Designing a minibinder against a Verticillium phosphatidylethanolamine-binding protein

A tryptophan in a loop, near a helix bearing leucines and basic side chains, is the landmark of this site on the target, a phosphatidylethanolamine-binding protein from Verticillium. Every structure and binding outcome here is predicted, and none is measured.

Target sequence: MAPRLEKTIGCLLKRARNISSLDDRPFHHGPAFVVHPDPTITIVSSDCGPSPAELHAEYLRNDLFKECGRMPCLSWNCPASIKDEVREWLLIIEDLDAPWCRPIVHGLYAGIPAAKLSVEPEDFVVVDDEKCRLDGGFHFGRNSRKRVYTAPKPMLNHGLHRYSFQVVALSRQLDVTLLESRATRKAYSKAIQGLVLGWGVWIASCERRWE

Starting binder, 72 residues: MKKFKLPKELRKYIKDDEDGKILRKALKLYAKKKGMDSSEESLNEIDFKDLVDFLESFPDKDELDEEVEKIK

Modelled complex:
Amino acid sequence: MAPRLEKTIGCLLKRARNISSLDDRPFHHGPAFVVHPDPTITIVSSDCGPSPAELHAEYLRNDLFKECGRMPCLSWNCPASIKDEVREWLLIIEDLDAPWCRPIVHGLYAGIPAAKLSVEPEDFVVVDDEKCRLDGGFHFGRNSRKRVYTAPKPMLNHGLHRYSFQVVALSRQLDVTLLESRATRKAYSKAIQGLVLGWGVWIASCERRWE
Amino acid sequence: MKKFKLPKELRKYIKDDEDGKILRKALKLYAKKKGMDSSEESLNEIDFKDLVDFLESFPDKDELDEEVEKIK
């Protein structure tokens, strides 16, 4: 979107944000989470700080300077109550404040080994694009820009945007055909029904202003 | 140059003539998709909330940008 168009429409749409009509969109509000309404997993970031965090420039996408933006380092604890049941993890990154009718997915990852309680930027290097395999030993799904990870670049003049980094504990390994299919947010929401043991969210925010 | 006419609620978002041109294109896109004519009288009658809801109905900002670029 041209920057002048973006700043003007962004400012216009900011006025509508006082309406909380988008609260039903987060991945953790989906049908797989009906019996898990509250988070039980704590996520921390060694480089961005505790939730809620601020995303500084190195974690943001800047298309003018061809800067892709760094993925935050994240780590989490497995609750003792589910430790023997967890078989893998799912990670999804979403813009909670995007005004669009479709959820904006910045990253989607599944098949994270049960023993892997952290991710770092090196984990997201592609080792097999056809089978969606990453160097961290897991798979990527479909994001909104057909990338492995798209760093935040919120709409100009639209105010503060919150980005949800959600981890989900699963009681079963997902089918490898699904993991290799570059599966969508919708496909994973369906596939994990009945498998969720718990989840947690790390929130980080940023804003872009036309000045 | 000829000043653009815009609905009253949109005028406060204009800092220069280029912002006005952009907002007028958004109004014309709304009119096109809703089957309205694009006369200044018709564009001035567009409700602010209806315009916002229409713009938010797009799946992402790239699809909105693509449609706006088609408007003269």

The binder's first two helices lie against that target helix, while its fourth and fifth reach both the helix and the loop around target Trp100. Each variant edits the best design so far and is compared with it.

After D19Y, how well does this binder bind? Far less well, the prediction says. In helix 2, binder Asp19 forms salt bridges with target Arg4 and Lys7 and a hydrogen bond with Thr8. With tyrosine, no reliable complex emerges, probably because a bulky, neutral ring cannot replace that charge pairing.

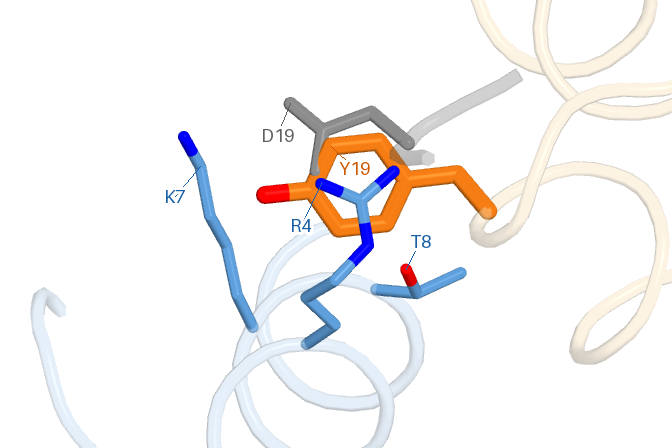
D19Y beside target Arg4, Lys7 and Thr8, with the old side chain gray, the new one orange and target residues blue. In every panel, a dashed line is a polar contact in that particular model; only those that persist from model to model count as bonds in the text.

Would E56Q be a step backward? No, it is predicted to be a large step forward, and it is kept. In helix 4, binder Glu56 rests against target Leu13 and Pro99 and shares a backbone hydrogen bond with Cys101. Glutamine retains these, reaches target Leu22 and hydrogen-bonds to Ser20. A neutral amide plausibly suits this partly nonpolar spot better than a charge does.

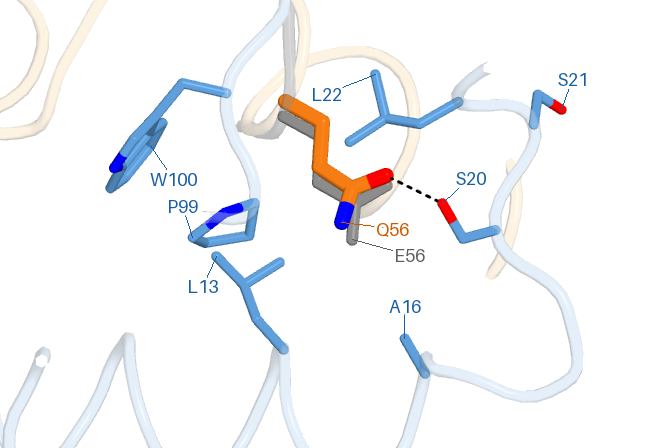
E56Q among target Leu13, Ser20, Leu22 and Pro99.

Do Q56R and D65Y together compromise binding? Yes, severely in the model. Binder Gln56 links the target's Ser20 and Pro99 loops, and Asp65, in helix 5, touches target Met1 and Leu5. With both enlarged, the binder cannot be placed with confidence, and neither edit can be singled out.

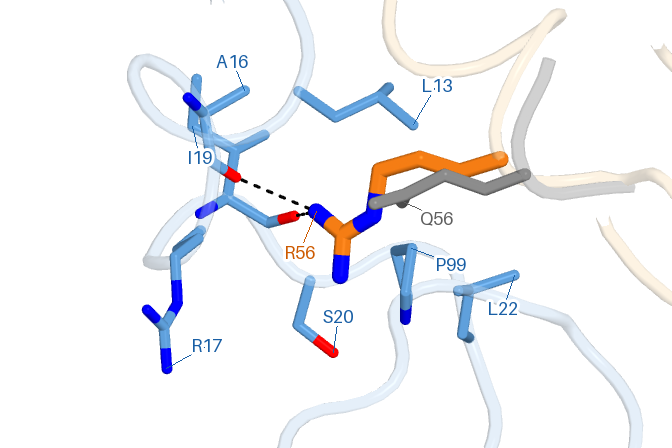
Q56R near target Leu13, Ser20, Leu22 and Pro99.

Is L10K with D65Y expected to enhance or reduce affinity? It is expected to reduce it greatly. Binder Leu10, in helix 1, lies against target Leu12, and Asp65 against target Met1 and Leu5. The variant has no dependable bound structure. A charge beside the leucine could be responsible, as could the ring at 65.

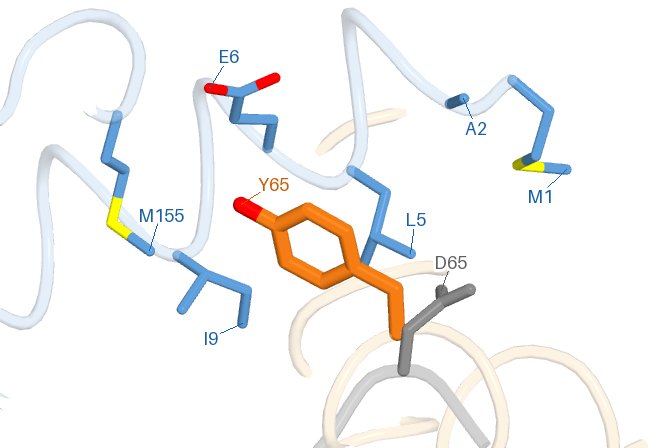
D65Y near target Met1, Leu5 and Glu6.

After F4S and D53Q, how well does the binder bind? Less well, by prediction. Binder Phe4, in a loop, covers target Ile19, whereas serine makes no lasting contact. In helix 4, Asp53 hydrogen-bonds to target Ser21, whereas glutamine only grazes Ser20. Binder Lys49 also loses its bond to Ser21, suggesting a looser hold on this target loop.

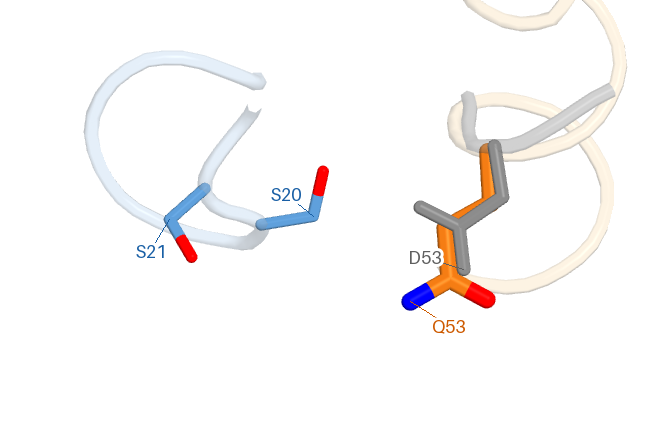
D53Q beside target Ser20 and Ser21.

Would Q56W be a step backward? Yes, predicted binding worsens sharply, with no convincing placement on the target. Tryptophan is probably too large for the space among target Leu13, Leu22 and Pro99, and poorly shaped to copy glutamine's bond to Ser20.

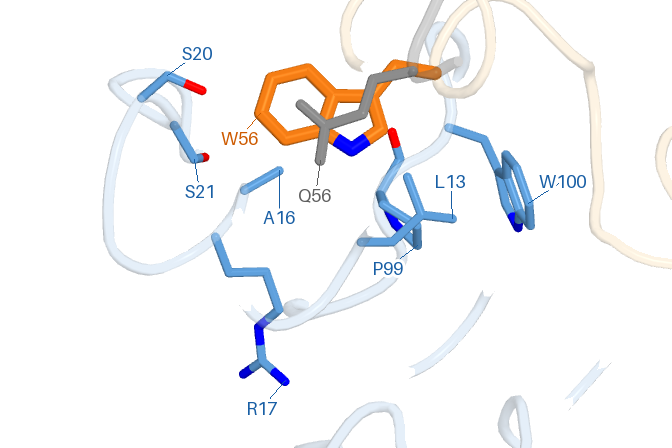
Q56W among target Leu13, Ser20, Pro99 and Trp100.

Do L29A and D65E compromise binding? No, they are a predicted improvement, and both are carried forward. Binder position 29, in helix 2, has no stable target contact before or after. Glu65 stays on target Leu5 but leaves Met1. Among other shifts, binder Tyr13 gains contact with target Leu12 and Arg15, and binder Asp19 settles against Thr8. The binder may sit a little differently, but the contacts do not reveal which edit helps.

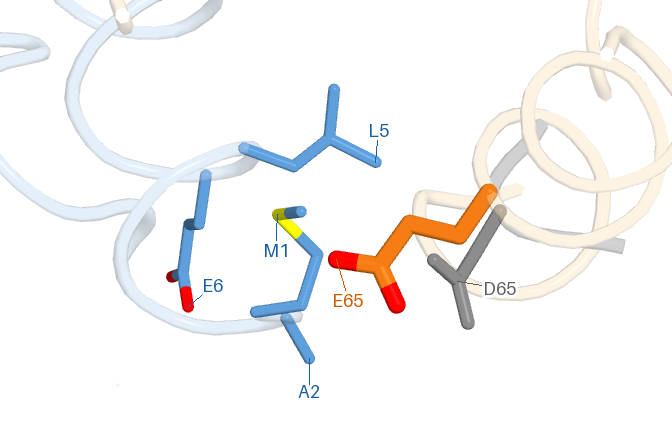
D65E near target Met1, Leu5 and Glu6.

Is Q56E expected to enhance or reduce affinity? It is expected to reduce it. Restoring glutamate gives up target Leu22 and the Ser20 hydrogen bond, and binder Lys49 and Asp53 both release target Ser21. This single edit supports the case for a neutral amide here.

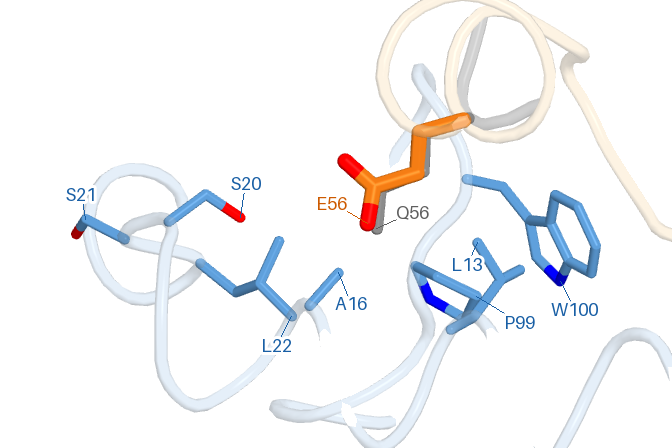
Q56E among target Leu13, Ser20, Ser21 and Leu22.

After V52T and D60E, how well does the binder bind? Much less well in the model, which finds no trustworthy arrangement. Binder Val52, in helix 4, sits on target Ala16, while Asp60, in the following loop, brushes target Trp100 and Ile104. Threonine's hydroxyl may be unwelcome at a nonpolar contact, though the longer acid could also contribute.

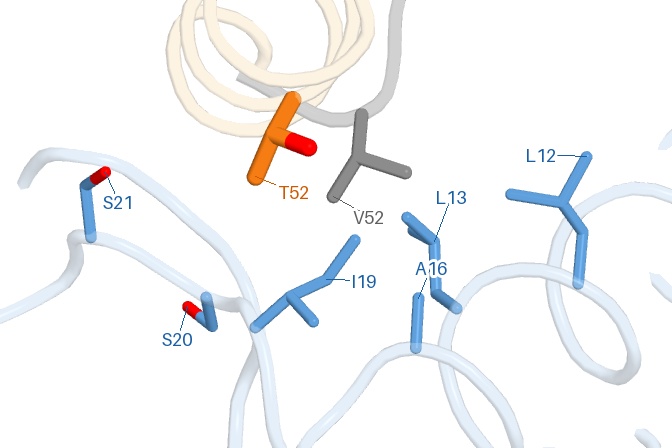
V52T, overlaid on the earlier design's pose, near target Leu12, Leu13 and Ala16.

Would F48M with F58K be a step backward? Yes, a large one by prediction, leaving the binder's placement uncertain. Binder Phe48, in helix 4, spans target Leu12, Ala16 and Ile19, which methionine may cover less well. Binder Phe58 bonds to target Cys101 through its backbone, so lysine might act indirectly by unsettling the binder's loop.

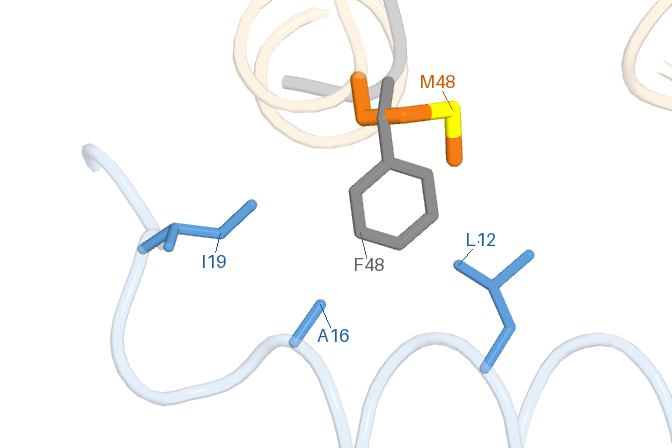
F48M, overlaid on the earlier design's pose, beside target Leu12, Ala16 and Ile19.

Do F48L and K61Q compromise binding? No, they are predicted to roughly match the best design so far, which stays unchanged. Binder Leu48 keeps target Ile19 but loses Leu12 and Ala16. In helix 5, Gln61 replaces lysine's salt bridge to target Glu6 with a hydrogen bond, stays on Trp100 and adds Met155. The edits may offset each other, or both may be tolerated.

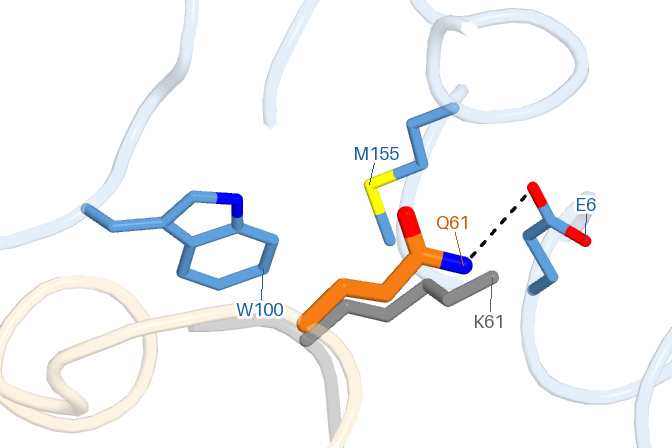
K61Q beside target Glu6, Trp100 and Met155.

Are L10F and E65D expected to raise or lower affinity? They are expected to lower it. Binder Phe10 reaches target Leu12 and Arg15, where leucine only skimmed Leu12, and the shorter Asp65 touches target Met1 instead of Leu5. Binder Tyr13, Ile22 and Leu23 each lose some contact with the target helix, so a local gain may come at the neighbors' expense.

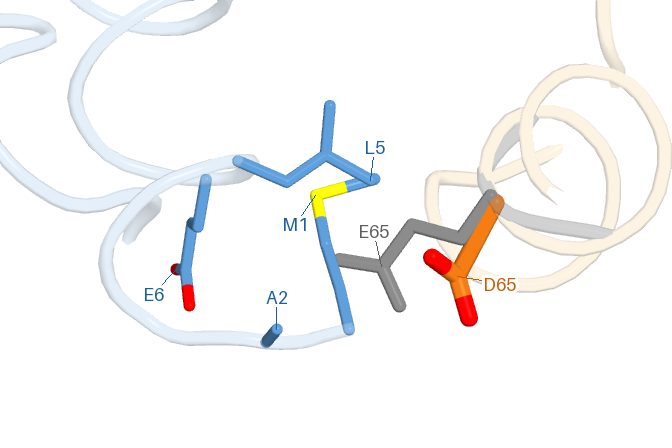
E65D near target Met1 and Leu5.

After L23D and K61L, how well does the binder bind? It is predicted to bind far less well, with no clear binding mode. Binder Leu23, in helix 2, leans on target Thr8, and Lys61 pairs with target Glu6 beside Trp100. One edit puts charge into a packing contact and the other removes an acid's polar partner, and either could be costly.

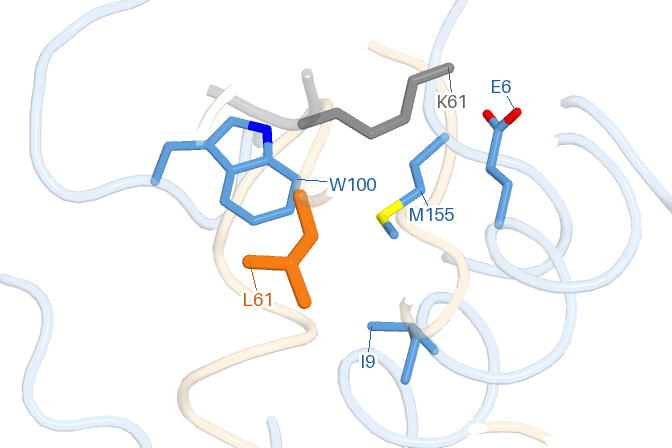
K61L, overlaid on the earlier design's pose, near target Glu6, Trp100 and Met155.

Would Y13V with Q56R be a step backward? Yes, modelled binding worsens greatly. Binder Tyr13, in helix 1, covers target Cys11, Leu12 and Arg15, while the smaller valine meets only Thr8. Binder Arg56 keeps the Ser20 bond but leaves target Leu13 and Pro99. Helix 2 also loses contacts, suggesting a broad loss of fit.

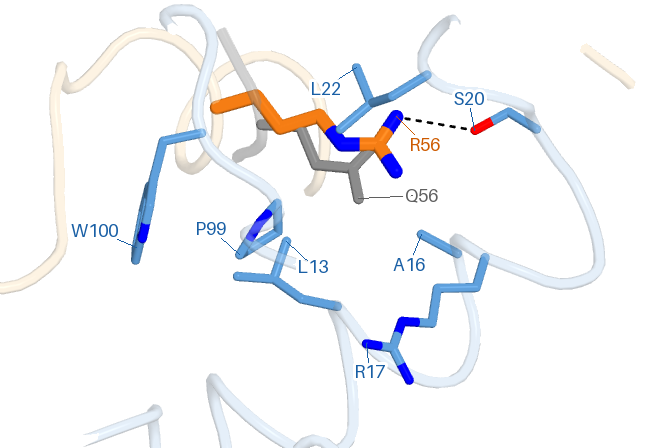
Q56R among target Leu13, Ser20, Leu22 and Pro99.

Do Q56R and E69K compromise binding? Yes, according to the prediction. Binder Arg56 again bonds to target Ser20 and misses Leu13, and binder Lys49 and Asp53 lose their bonds to Ser21. In helix 5, Glu69 hardly reaches target Leu5, and lysine has no regular partner. Arginine seems the likelier cause, though it is not tested alone.

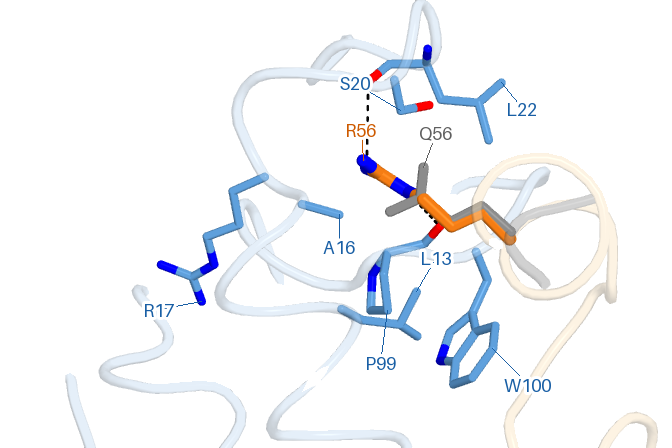
Q56R near target Leu13, Arg17, Ser20 and Pro99.

Are L10K and E65R expected to enhance or reduce affinity? They are expected to reduce it substantially. Binder Lys10 gives up leucine's light touch on target Leu12, while Arg65 still meets target Leu5. Binder Tyr13 slips off target Leu12 and Arg15. Added positive charge may suit this already basic target helix poorly.

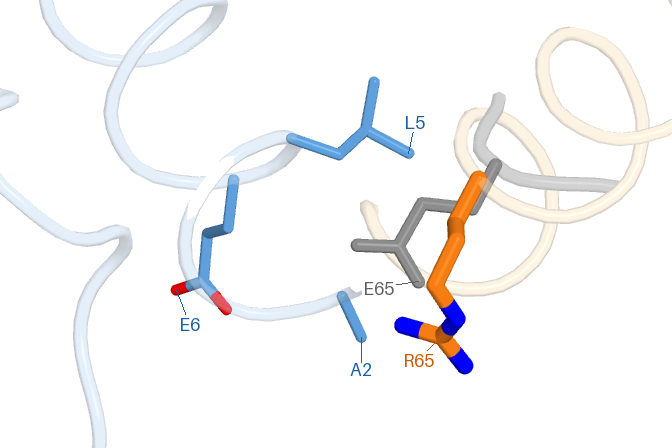
E65R beside target Ala2, Leu5 and Glu6.

After D53Y and P59V, how well does the binder bind? Far less well in the computation, which yields no credible complex. Binder Asp53 hydrogen-bonds to target Ser21, and Pro59 nestles against target Cys101 and Arg102. Tyrosine may crowd the serine, while valine may relax a binder loop that proline holds in shape.

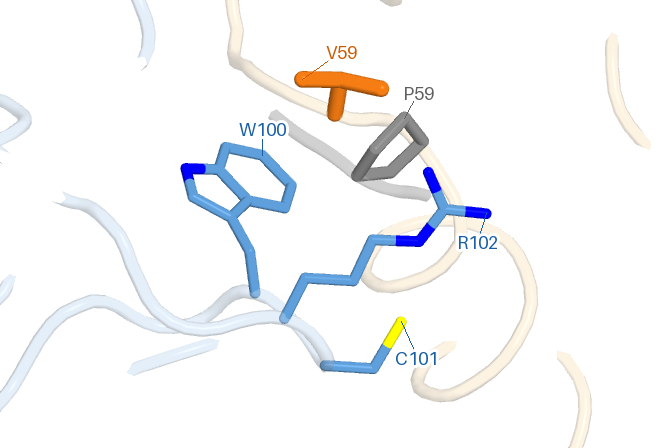
P59V beside target Trp100, Cys101 and Arg102.

The best design overall carries L29A, E56Q and D65E. Its interface is modelled with confidence, and it is predicted to bind far better than the start.

Final sequence: MKKFKLPKELRKYIKDDEDGKILRKALKAYAKKKGMDSSEESLNEIDFKDLVDFLQSFPDKDELEEEVEKIK

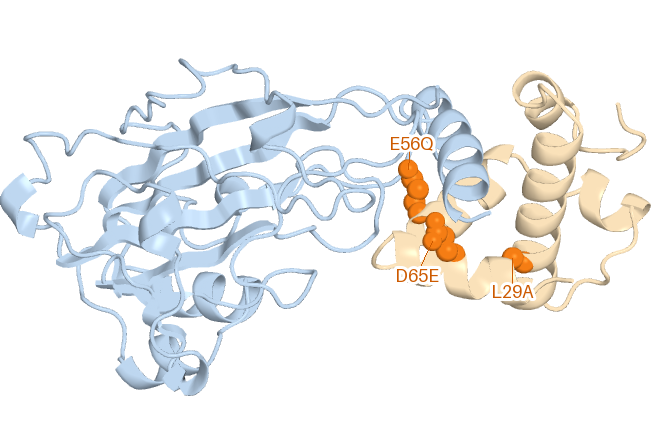
The final complex, with the target pale blue, the binder pale orange and the side chains changed by L29A, E56Q and D65E as orange spheres.

What does this target want from a binder? The predictions most clearly favor an acid at binder position 19, facing target Arg4 and Lys7, and glutamine at 56, where it both hydrogen-bonds to Ser20 and fits against Leu13, Leu22 and Pro99.

With less certainty, since the edits come in pairs, they favor binder Tyr13 and nonpolar side chains at 23, 48 and 52 along the target helix, Asp53 facing target Ser21, and Phe58 and Pro59 beside target Cys101. They also favor lysine or glutamine at 61, by target Glu6 and Trp100, and glutamate at 65, on target Leu5. They argue against tyrosine at 19, charge or a large ring at 56, polar replacements at the nonpolar contacts, and tyrosine or arginine at 65.